The target is a bacterial acyl carrier protein: MKNYICEIFAHNVGLSPSEIFENDLTLSEIIAHSDNLHNSIDLMEVFAKTANIIEKEYGVNVRLPAFSLDTPISKVLEVFLLETQKV

The starting binder is a 123-residue nanobody (VHH): QVQLVESGGGLVQAGGSLRLSCAASGRTFSINLMAWFRQAPGKEREFVAAVDWDGSTKYADSVKGRFTISRDNAKNTVFLQMNSLKPEDTAVYYCAANEGWVSYSDPDFFDYWGQGTQVTVSS

This is the structural model for those sequences.
């Protein structure tokens, strides 16, 4: 599940998984490096779409909180994965 | 926990302007995303514009260049400046809000809604 989430997210932001996750980019850095994203609402939409795919495929309910743009991607994934484990 | 009240609707001639306001009250510090949706008679509710806490915005293609969304976080108020109005802009306009990260264009993901304000654009 985690690798699948990472691949969907990386594809939608137009960066390689290694650029994002090996460097543990912050959300602001992801926006800055991506040609597909212009602001935080674009990034929010990518995460919301990723969550919808996972909800439909795995039958889970993912409710993401708001994140500050200084948040590293590793923390966002941790929260995302915890949400997939709630009943 | 959050109440939204729209104002500023009315009747206007084509080419005119209106400014809508949406005042939020209650636990407003938890609101991240605010948006305007509209619903014309016999149609589904459709996305108009969104603004998040940091001031980033999105617009429906049909309103780009004519409408401007803005937000005053100190007053917990969002505005929709509507210029160059057309008869097809006639609808009930709804303010919506959500606390987390959601798809900005799907009304099903917004938890809080106002009562709506009527905008009528005559030809």
């Amino acid at each position: 599940m985690k690798n699948y989430i990472c691949e969907i997210f990386a594809h939608n932001v137009g960066l390689s998984p290694s650029e994002i996750f090996e460097n543990d980019l912050t959300l602001s850095e992801i926006i800055a490096h991506s040609d597909n994203l212009h602001n935080s609402i674009d990034l929010m939409e990518v995460f919301a779409k990723t969550a919808n795919i996972i909800e439909k495929e795995y039958g889970v309910n993912v409710r993401l909180p708001a994140f500050s743009l200084d948040t590293p991607i590793s923390k966002v994934l941790e929260v995302f994965l915890l949400e997939t484990q709630k009943v | 926990q959050v109440q939204l009240v729209e104002s500023g609707g009315g009747l206007v001639q084509a080419g005119g302007s209106l400014r809508l306001s949406c005042a939020a009250s209650g636990r407003t510090f938890s609101i991240n995303l605010m948006a305007w949706f509209r619903q014309a008679p016999g149609k589904e509710r459709e996305f108009v514009a969104a603004v998040d806490w940091d001031g980033s915005t999105k617009y429906a293609d049909s309103v780009k260049g004519r409408f401007t969304i803005s937000r005053d976080n100190a007053k917990n108020t969002v505005f929709l400046q509507m210029n160059s109005l057309k008869p097809e802009d006639t609808a009930v306009y709804y303010c919506a809000a959500n606390e987390g990260w959601v798809s900005y264009s799907d009304p099903d993901f917004f938890d809080y809604w106002g009562q709506g304000t009527q905008v009528t654009v005559s030809s």

Numbering runs sequentially along each chain, with no antibody scheme. The site covers the target's helical stretch from Ser40 onward and its loop from Arg63 to Phe67. The binder's CDR2 sits against target Asn39 to Asp42, while CDR3 puts Trp101 into a hydrophobic pocket between helix and loop and reaches the target's Glu45 and Arg63. All structures and binding effects here are predictions, so they may be mistaken. Each design is built on the best one so far, which I call the reference.

The first design combines S56L and V102M. Binder Ser56 in CDR2 lies against target Asn39 and Ile41 and hydrogen-bonds to Ser40, while binder Val102 in CDR3 only grazes target Met44, Glu45 and Ala48. The pair is predicted to lower affinity. No reliable pose comes out, so there are no new contacts to read. Leucine cannot make serine's hydroxyl bond, which may contribute, but the methionine could matter too.

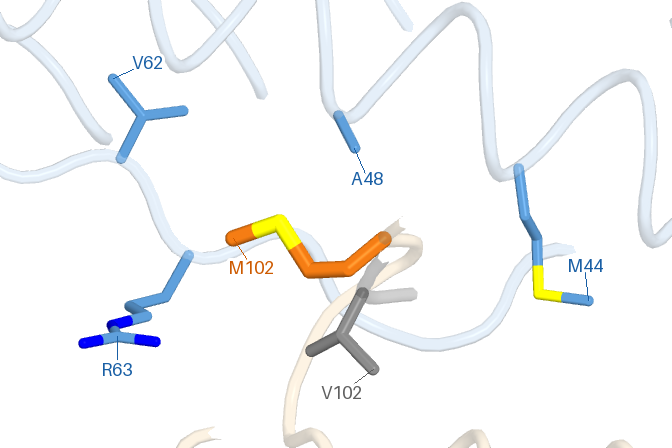
V102M near target Met44, Ala48, Val62 and Arg63, with the old side chain in gray, the new one in orange and the target's residues in blue. Here and below, any dashes link polar atoms that lie close in one sampled model; the text counts only contacts that most of the models share.

Next come S56T, G100N and W101F. Binder Ser56 has the contacts just described, and Gly100 brushes target Leu64 to Ala66. Binder Trp101 nestles among target Leu27, Leu43, Met44, Phe47, Ala66 and Phe67, with a backbone-to-backbone hydrogen bond to Leu64. This design likely ranks below the reference. Its placement is uncertain, and either a smaller ring in the pocket or a side chain added beside the loop could be responsible.

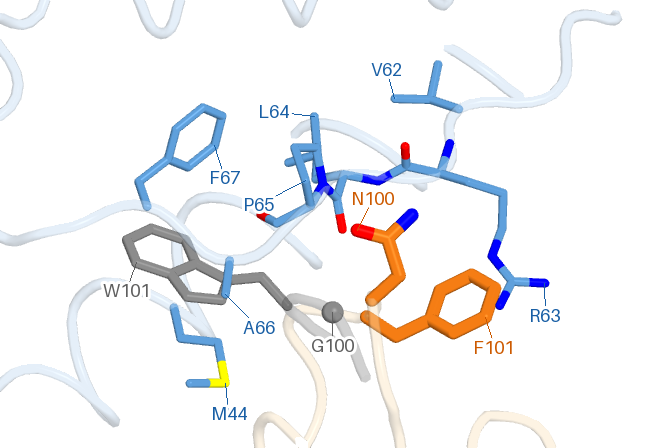
W101F and G100N, laid onto the reference pose, with target Met44 and Val62 to Phe67.

Y104W and D111L both change CDR3. Binder Tyr104 rests on target Ile41 and Glu45 and bonds to that glutamate through its backbone, and binder Asp111 forms a salt bridge with target Arg63. With these edits, the binder is expected to hold the target less firmly. The model settles on no clear pose. Leucine gives up the charge pair and tryptophan adds bulk, but their effects cannot be separated.

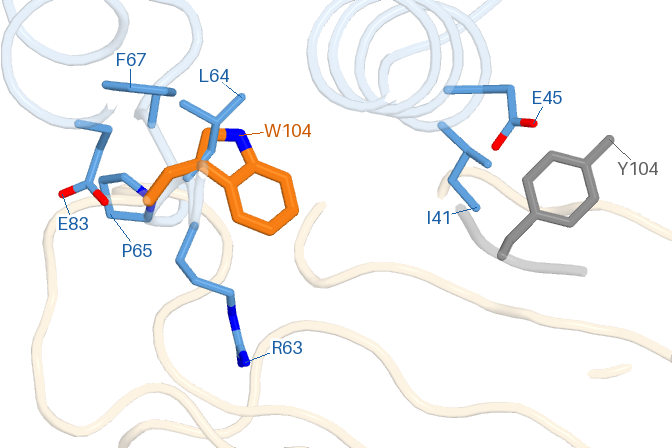
Y104W overlaid on the reference pose, with target residues including Ile41, Glu45 and Arg63.

W101V alone replaces the tryptophan that fills the pocket around target Met44, Phe47 and Phe67. When introduced into this binder, it impairs predicted binding. No dependable complex emerges, probably because a short, branched valine leaves most of the pocket empty.

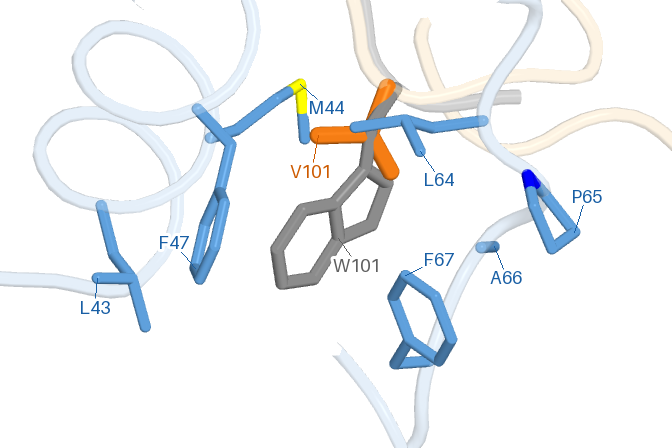
W101V on the reference pose, among target Leu43, Met44, Phe47 and Leu64 to Phe67.

F109R changes a CDR3 phenylalanine that has no consistent contact with the target. Computationally, this design binds more favorably than the reference. Arg109 hydrogen-bonds to target Asn52 and forms a salt bridge with Glu55, and binder Leu33 picks up packing against target Met44. The long, positive side chain appears to reach a polar part of the helix that phenylalanine could not use. F109R is carried forward.

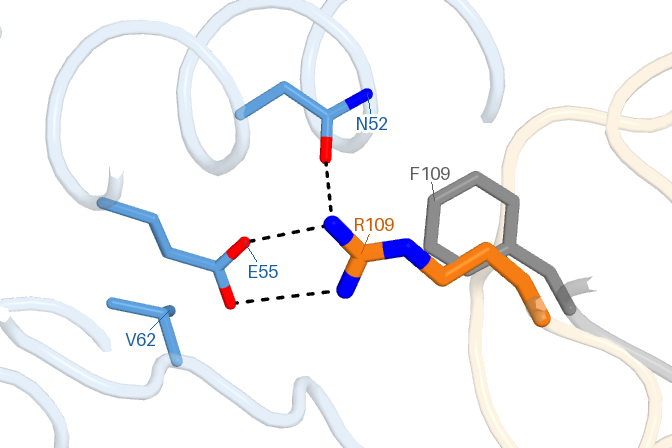
F109R with target Asn52, Glu55 and Val62.

K58R and W101F go in together. Binder Lys58 lies along target Ile41 and pairs with Asp42, while Trp101 occupies the pocket. The prediction is a large regression from the reference, without a trustworthy pose. Both edits look conservative, so the lesson may be that preserving charge and aromatic character is not enough when the shapes change.

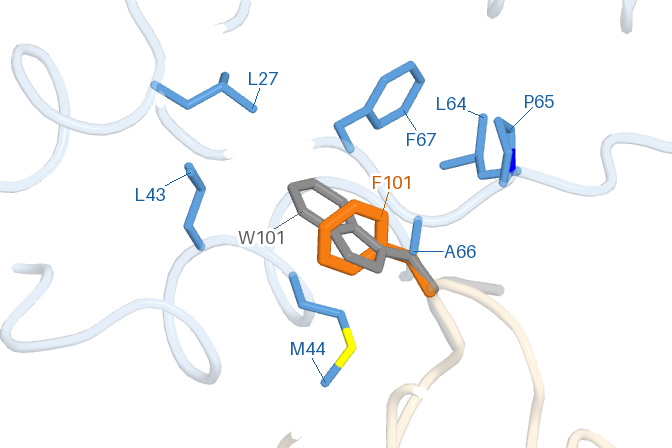
W101F superimposed on the reference pose, with target Leu27, Leu43, Met44 and Leu64 to Phe67.

W101Y is a single edit at the same tryptophan, whose contacts extend to target Leu27 and Leu43. It is predicted to be affinity-lowering. Tyrosine sits against target Met44, Phe47, Leu64, Ala66 and Phe67, keeps the backbone bond with Leu64 and adds a hydrogen bond to the backbone of Phe67. It no longer packs against Leu27 or Leu43, which suggests that the new bond does not repay the hydrophobic contact lost with the larger ring.

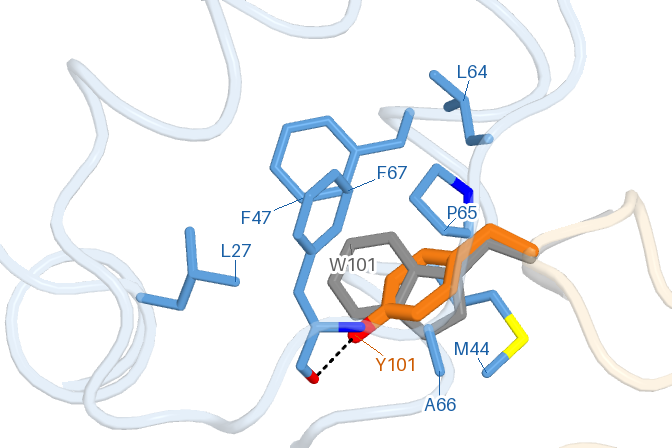
W101Y among target Leu27, Met44, Phe47 and Leu64 to Phe67.

K58G and R109H alter two basic binder residues, the lysine beside target Ile41 and Asp42 and the arginine bonded to target Asn52 and Glu55. With them, the binder likely falls below the reference. Its pose is unresolved. Glycine has no side chain and histidine is short and mostly neutral, so both salt bridges are presumably lost.

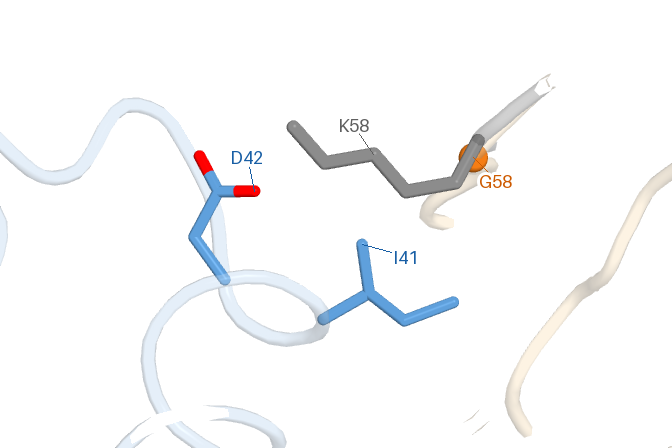
K58G beside target Ile41 and Asp42.

In the design with L33F and Y104G, the old CDR1 leucine touches target Ile41 and Met44, and the old tyrosine covers target Ile41 and Glu45. The binder is modelled as holding the target far less firmly and cannot be placed with confidence. Crowding from phenylalanine, a gap left by glycine, or both could disturb the packing around Ile41.

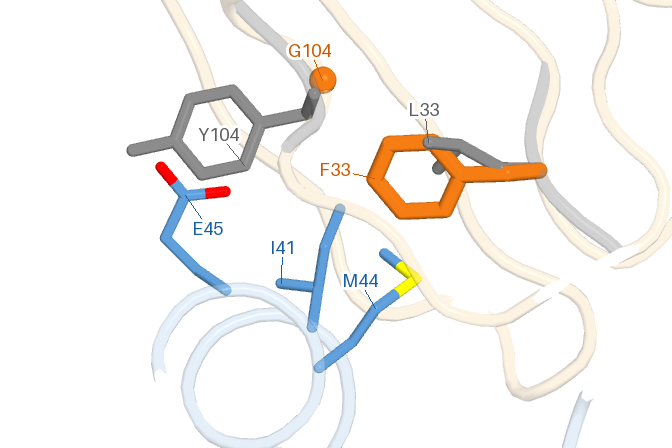
L33F and Y104G on the reference pose, with target Ile41, Met44 and Glu45.

L33Q and D111N change that same leucine over target Ile41 and Met44, along with the aspartate paired with target Arg63. Introduced together, they severely impair predicted binding. With no convincing pose, I can only infer a cause: glutamine brings a polar amide to a hydrophobic patch, and asparagine removes a complementary charge.

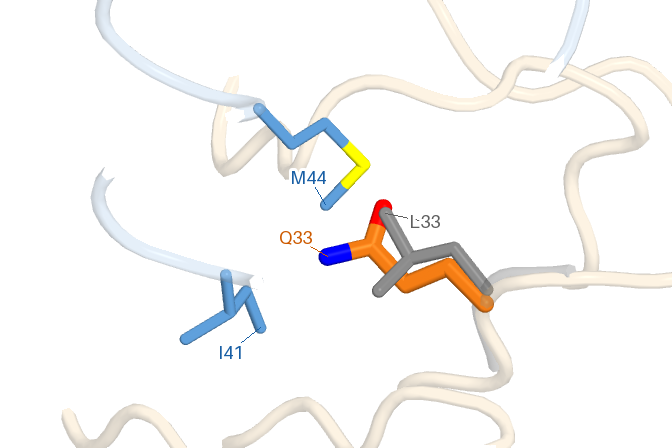
L33Q overlaid on the reference pose, next to target Ile41 and Met44.

S103P and Y104F both face target Glu45. Binder Ser103 hydrogen-bonds to it, and Tyr104 contacts both it and target Ile41. Computationally, this design binds less favorably than the reference, and its new contacts are unclear. Proline removes the serine hydroxyl and restricts the backbone, which might upset the bonding to Glu45, though the lost tyrosine hydroxyl cannot be ruled out.

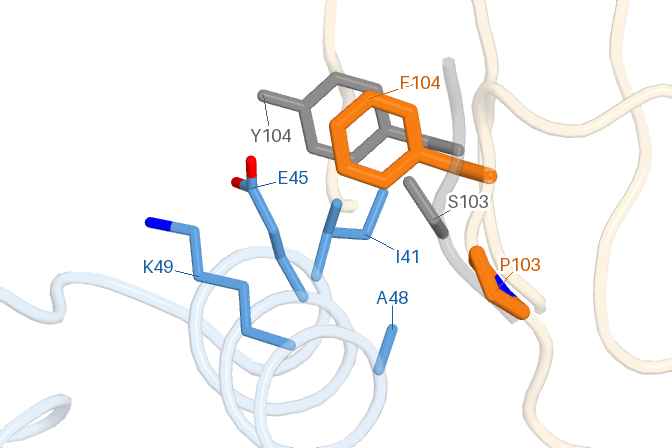
Y104F and S103P with target Ile41, Glu45, Ala48 and Lys49.

G100P, W101Y and S103R change the binder's glycine beside target Leu64 to Ala66, its pocket tryptophan and its serine bonded to target Glu45. The computed result is a large step down from the reference. No reliable pose is found. W101Y already costs something alone, and a rigid proline or a bulky arginine may add to that, even with a glutamate nearby.

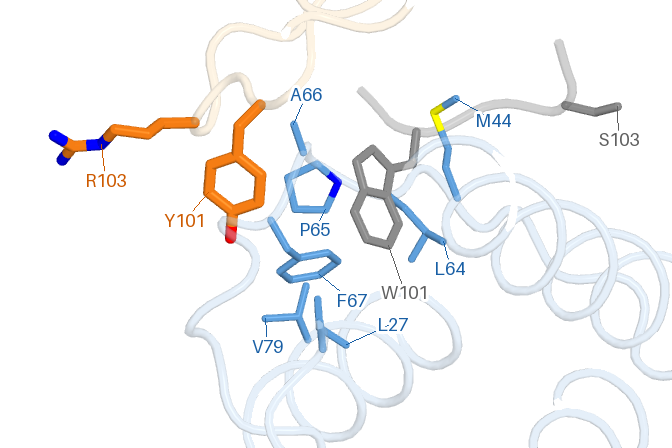
W101Y and S103R on the reference pose, with target Leu27, Met44, Leu64 to Phe67 and Val79.

A50V enlarges a CDR2 alanine that just skims target Ile41. The edit is predicted to leave affinity about the same. Valine also only skims Ile41, although binder Asp52 gains packing with that residue and binder Tyr104 with target Met44. Position 50 seems too peripheral for this small change to matter, and the reference keeps alanine.

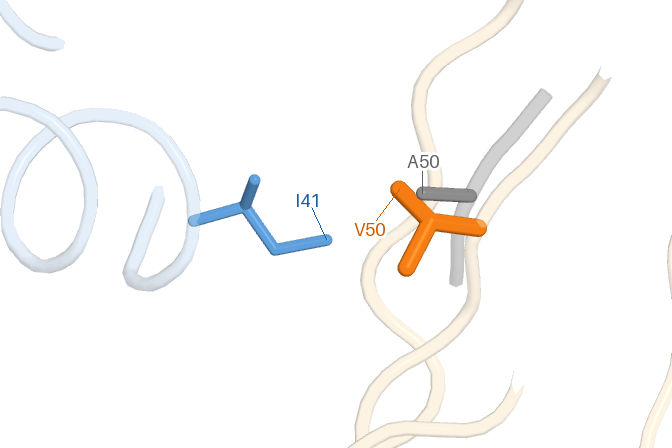
A50V next to target Ile41.

L33D, E99D and R109K come as a set. Binder Leu33 lies on target Ile41 and Met44, binder Glu99 grazes target Ala66, and binder Arg109 bonds to target Asn52 and Glu55. This design likely ranks far below the reference, and its pose is undetermined. A carboxylate on the hydrophobic patch is a plausible cause, though the shorter side chains at 99 and 109 may share the blame.

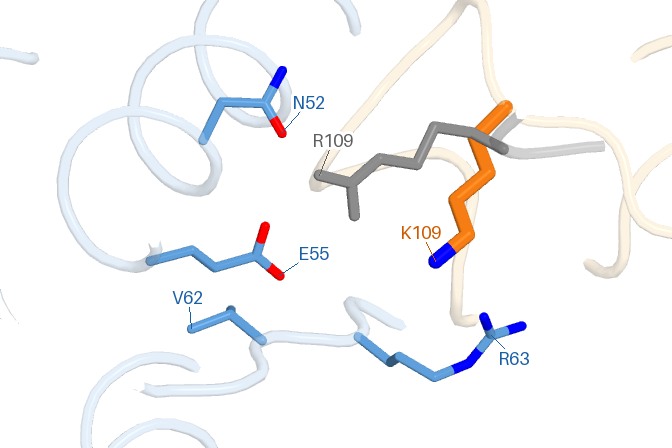
R109K laid onto the reference pose, with target Asn52, Glu55, Val62 and Arg63.

D52I replaces a CDR2 aspartate that hydrogen-bonds to target Ser40. With it, the binder is predicted to hold the target far more firmly. Isoleucine gives up the bond but fits against target Ser40, Ile41 and Met44, and binder Tyr104 also gains contact with Met44. Burying a carboxylate beside hydrophobic side chains probably costs more in desolvation than the hydrogen bond returns, whereas an aliphatic group suits this surface. D52I joins F109R in the reference.

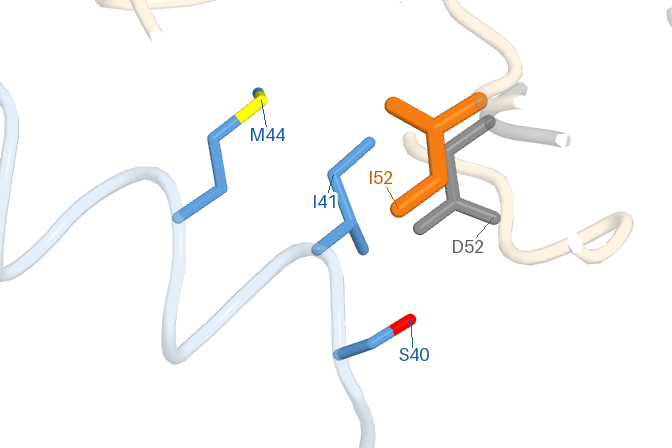
D52I with target Ser40, Ile41 and Met44.

N32Y, N98D and W101Y all face the target's loop. Binder Asn32 rests on target Ala66, binder Asn98 only just reaches target Arg63, and Trp101 fills the pocket. Introduced together, they improve predicted binding. Tyr32 spans target Met44 and Ala66, Asp98 forms a salt bridge with target Arg63, and binder Arg109 gains a backbone hydrogen bond to that same residue. Tyr101 contacts target Met44, Phe47, Ala66 and Phe67 and keeps the Leu64 backbone bond. Since W101Y alone is unfavorable on an earlier reference, its companions may outweigh it, or the changed surroundings may suit it better. All three are carried forward.

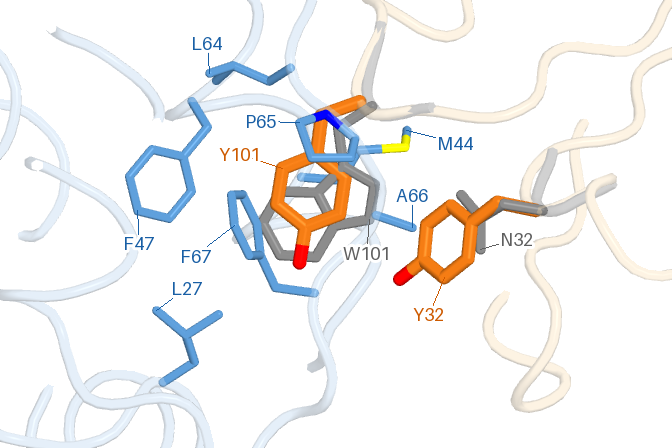
W101Y and N32Y among target Leu27, Met44, Phe47 and Leu64 to Phe67.

S105N changes a CDR3 serine with no lasting target contact. Computationally, this design binds less favorably than the reference. Asparagine merely brushes target Glu45, and binder Arg109 loses its backbone bond to target Arg63. The edit may shift CDR3 without adding a useful contact of its own.

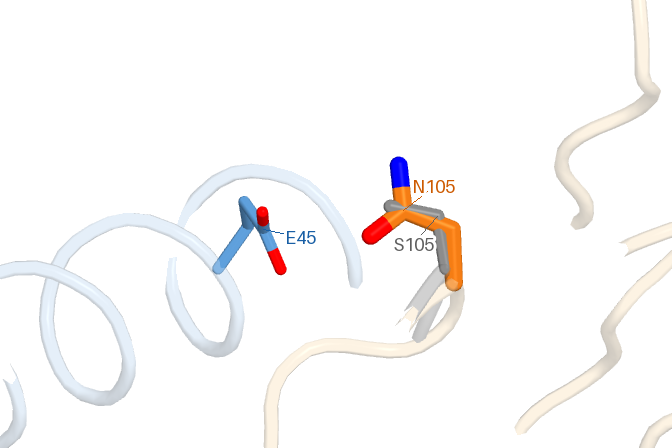
S105N near target Glu45.

G100N alone changes the glycine that now skims target Met44 and Leu64 to Ala66. The prediction is a large regression, with no pose clear enough to interpret. Every design that replaces this glycine fares worse, suggesting that the entry to the pocket needs its small size or backbone freedom.

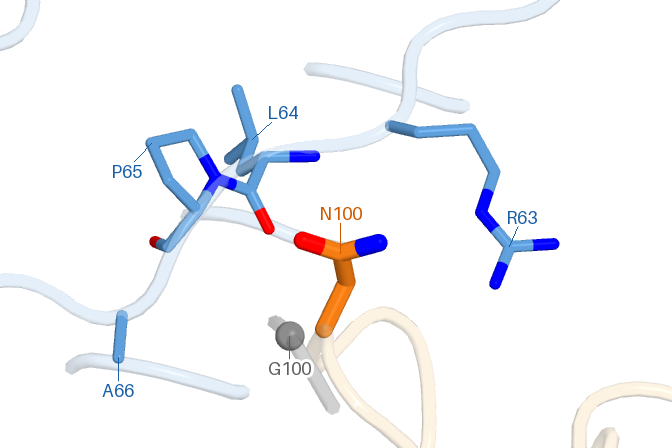
G100N beside target Arg63 to Ala66.

I52V and D111Q change the binder's isoleucine on target Ser40, Ile41 and Met44 and its aspartate paired with target Arg63. The pair is predicted to enhance affinity. Valine retains the packing against Ile41 and Met44, while glutamine only grazes Arg63. Binder Asp98 may have made a second acid at that arginine redundant, but the contacts do not explain the gain, and neither edit can be credited alone. Both are kept.

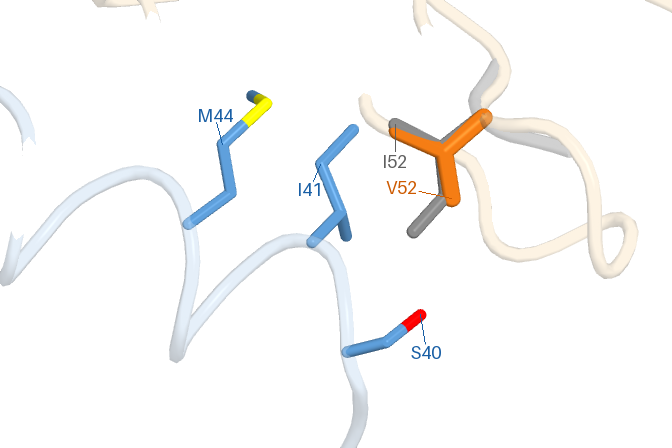
I52V with target Ser40, Ile41 and Met44.

The best design overall carries N32Y, D52V, N98D, W101Y, F109R and D111Q. Its interface is modelled with confidence, and it is predicted to bind far better than the start. Its sequence is: QVQLVESGGGLVQAGGSLRLSCAASGRTFSIYLMAWFRQAPGKEREFVAAVVWDGSTKYADSVKGRFTISRDNAKNTVFLQMNSLKPEDTAVYYCAADEGYVSYSDPDRFQYWGQGTQVTVSS

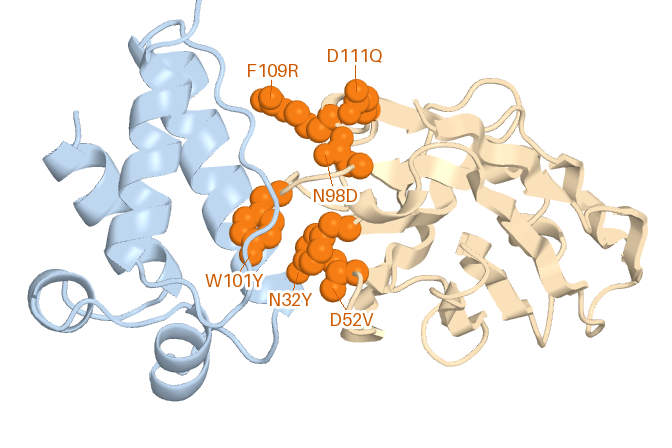
The whole final complex, with the target in pale blue, the binder in pale orange and the side chains that differ from the start as orange spheres.

Against this target, the predictions favor a hydrophobic cover over Ile41 and Met44, built from valine or isoleucine at binder position 52, leucine at 33 and tyrosines at 32 and 104. The pocket by target Phe47 and Phe67 prefers a large aromatic at binder position 101, either tryptophan or, alongside Tyr32 and Asp98, tyrosine, with glycine just before it.

Around that core, they favor matched charges: binder Lys58 for target Asp42, binder Arg109 for target Glu55, and binder Asp98 for target Arg63, after which position 111 can be neutral. The best design also keeps hydrogen bonds from binder Asp54 and Ser56 to target Ser40, and from binder Ser103 and the Tyr104 backbone to target Glu45. The clearest things to avoid in the binder are aspartate at 52, a small side chain at 101, and asparagine at 100 or 105. Polar or bulky replacements for Leu33 also look unfavorable, though that evidence comes only from combined edits.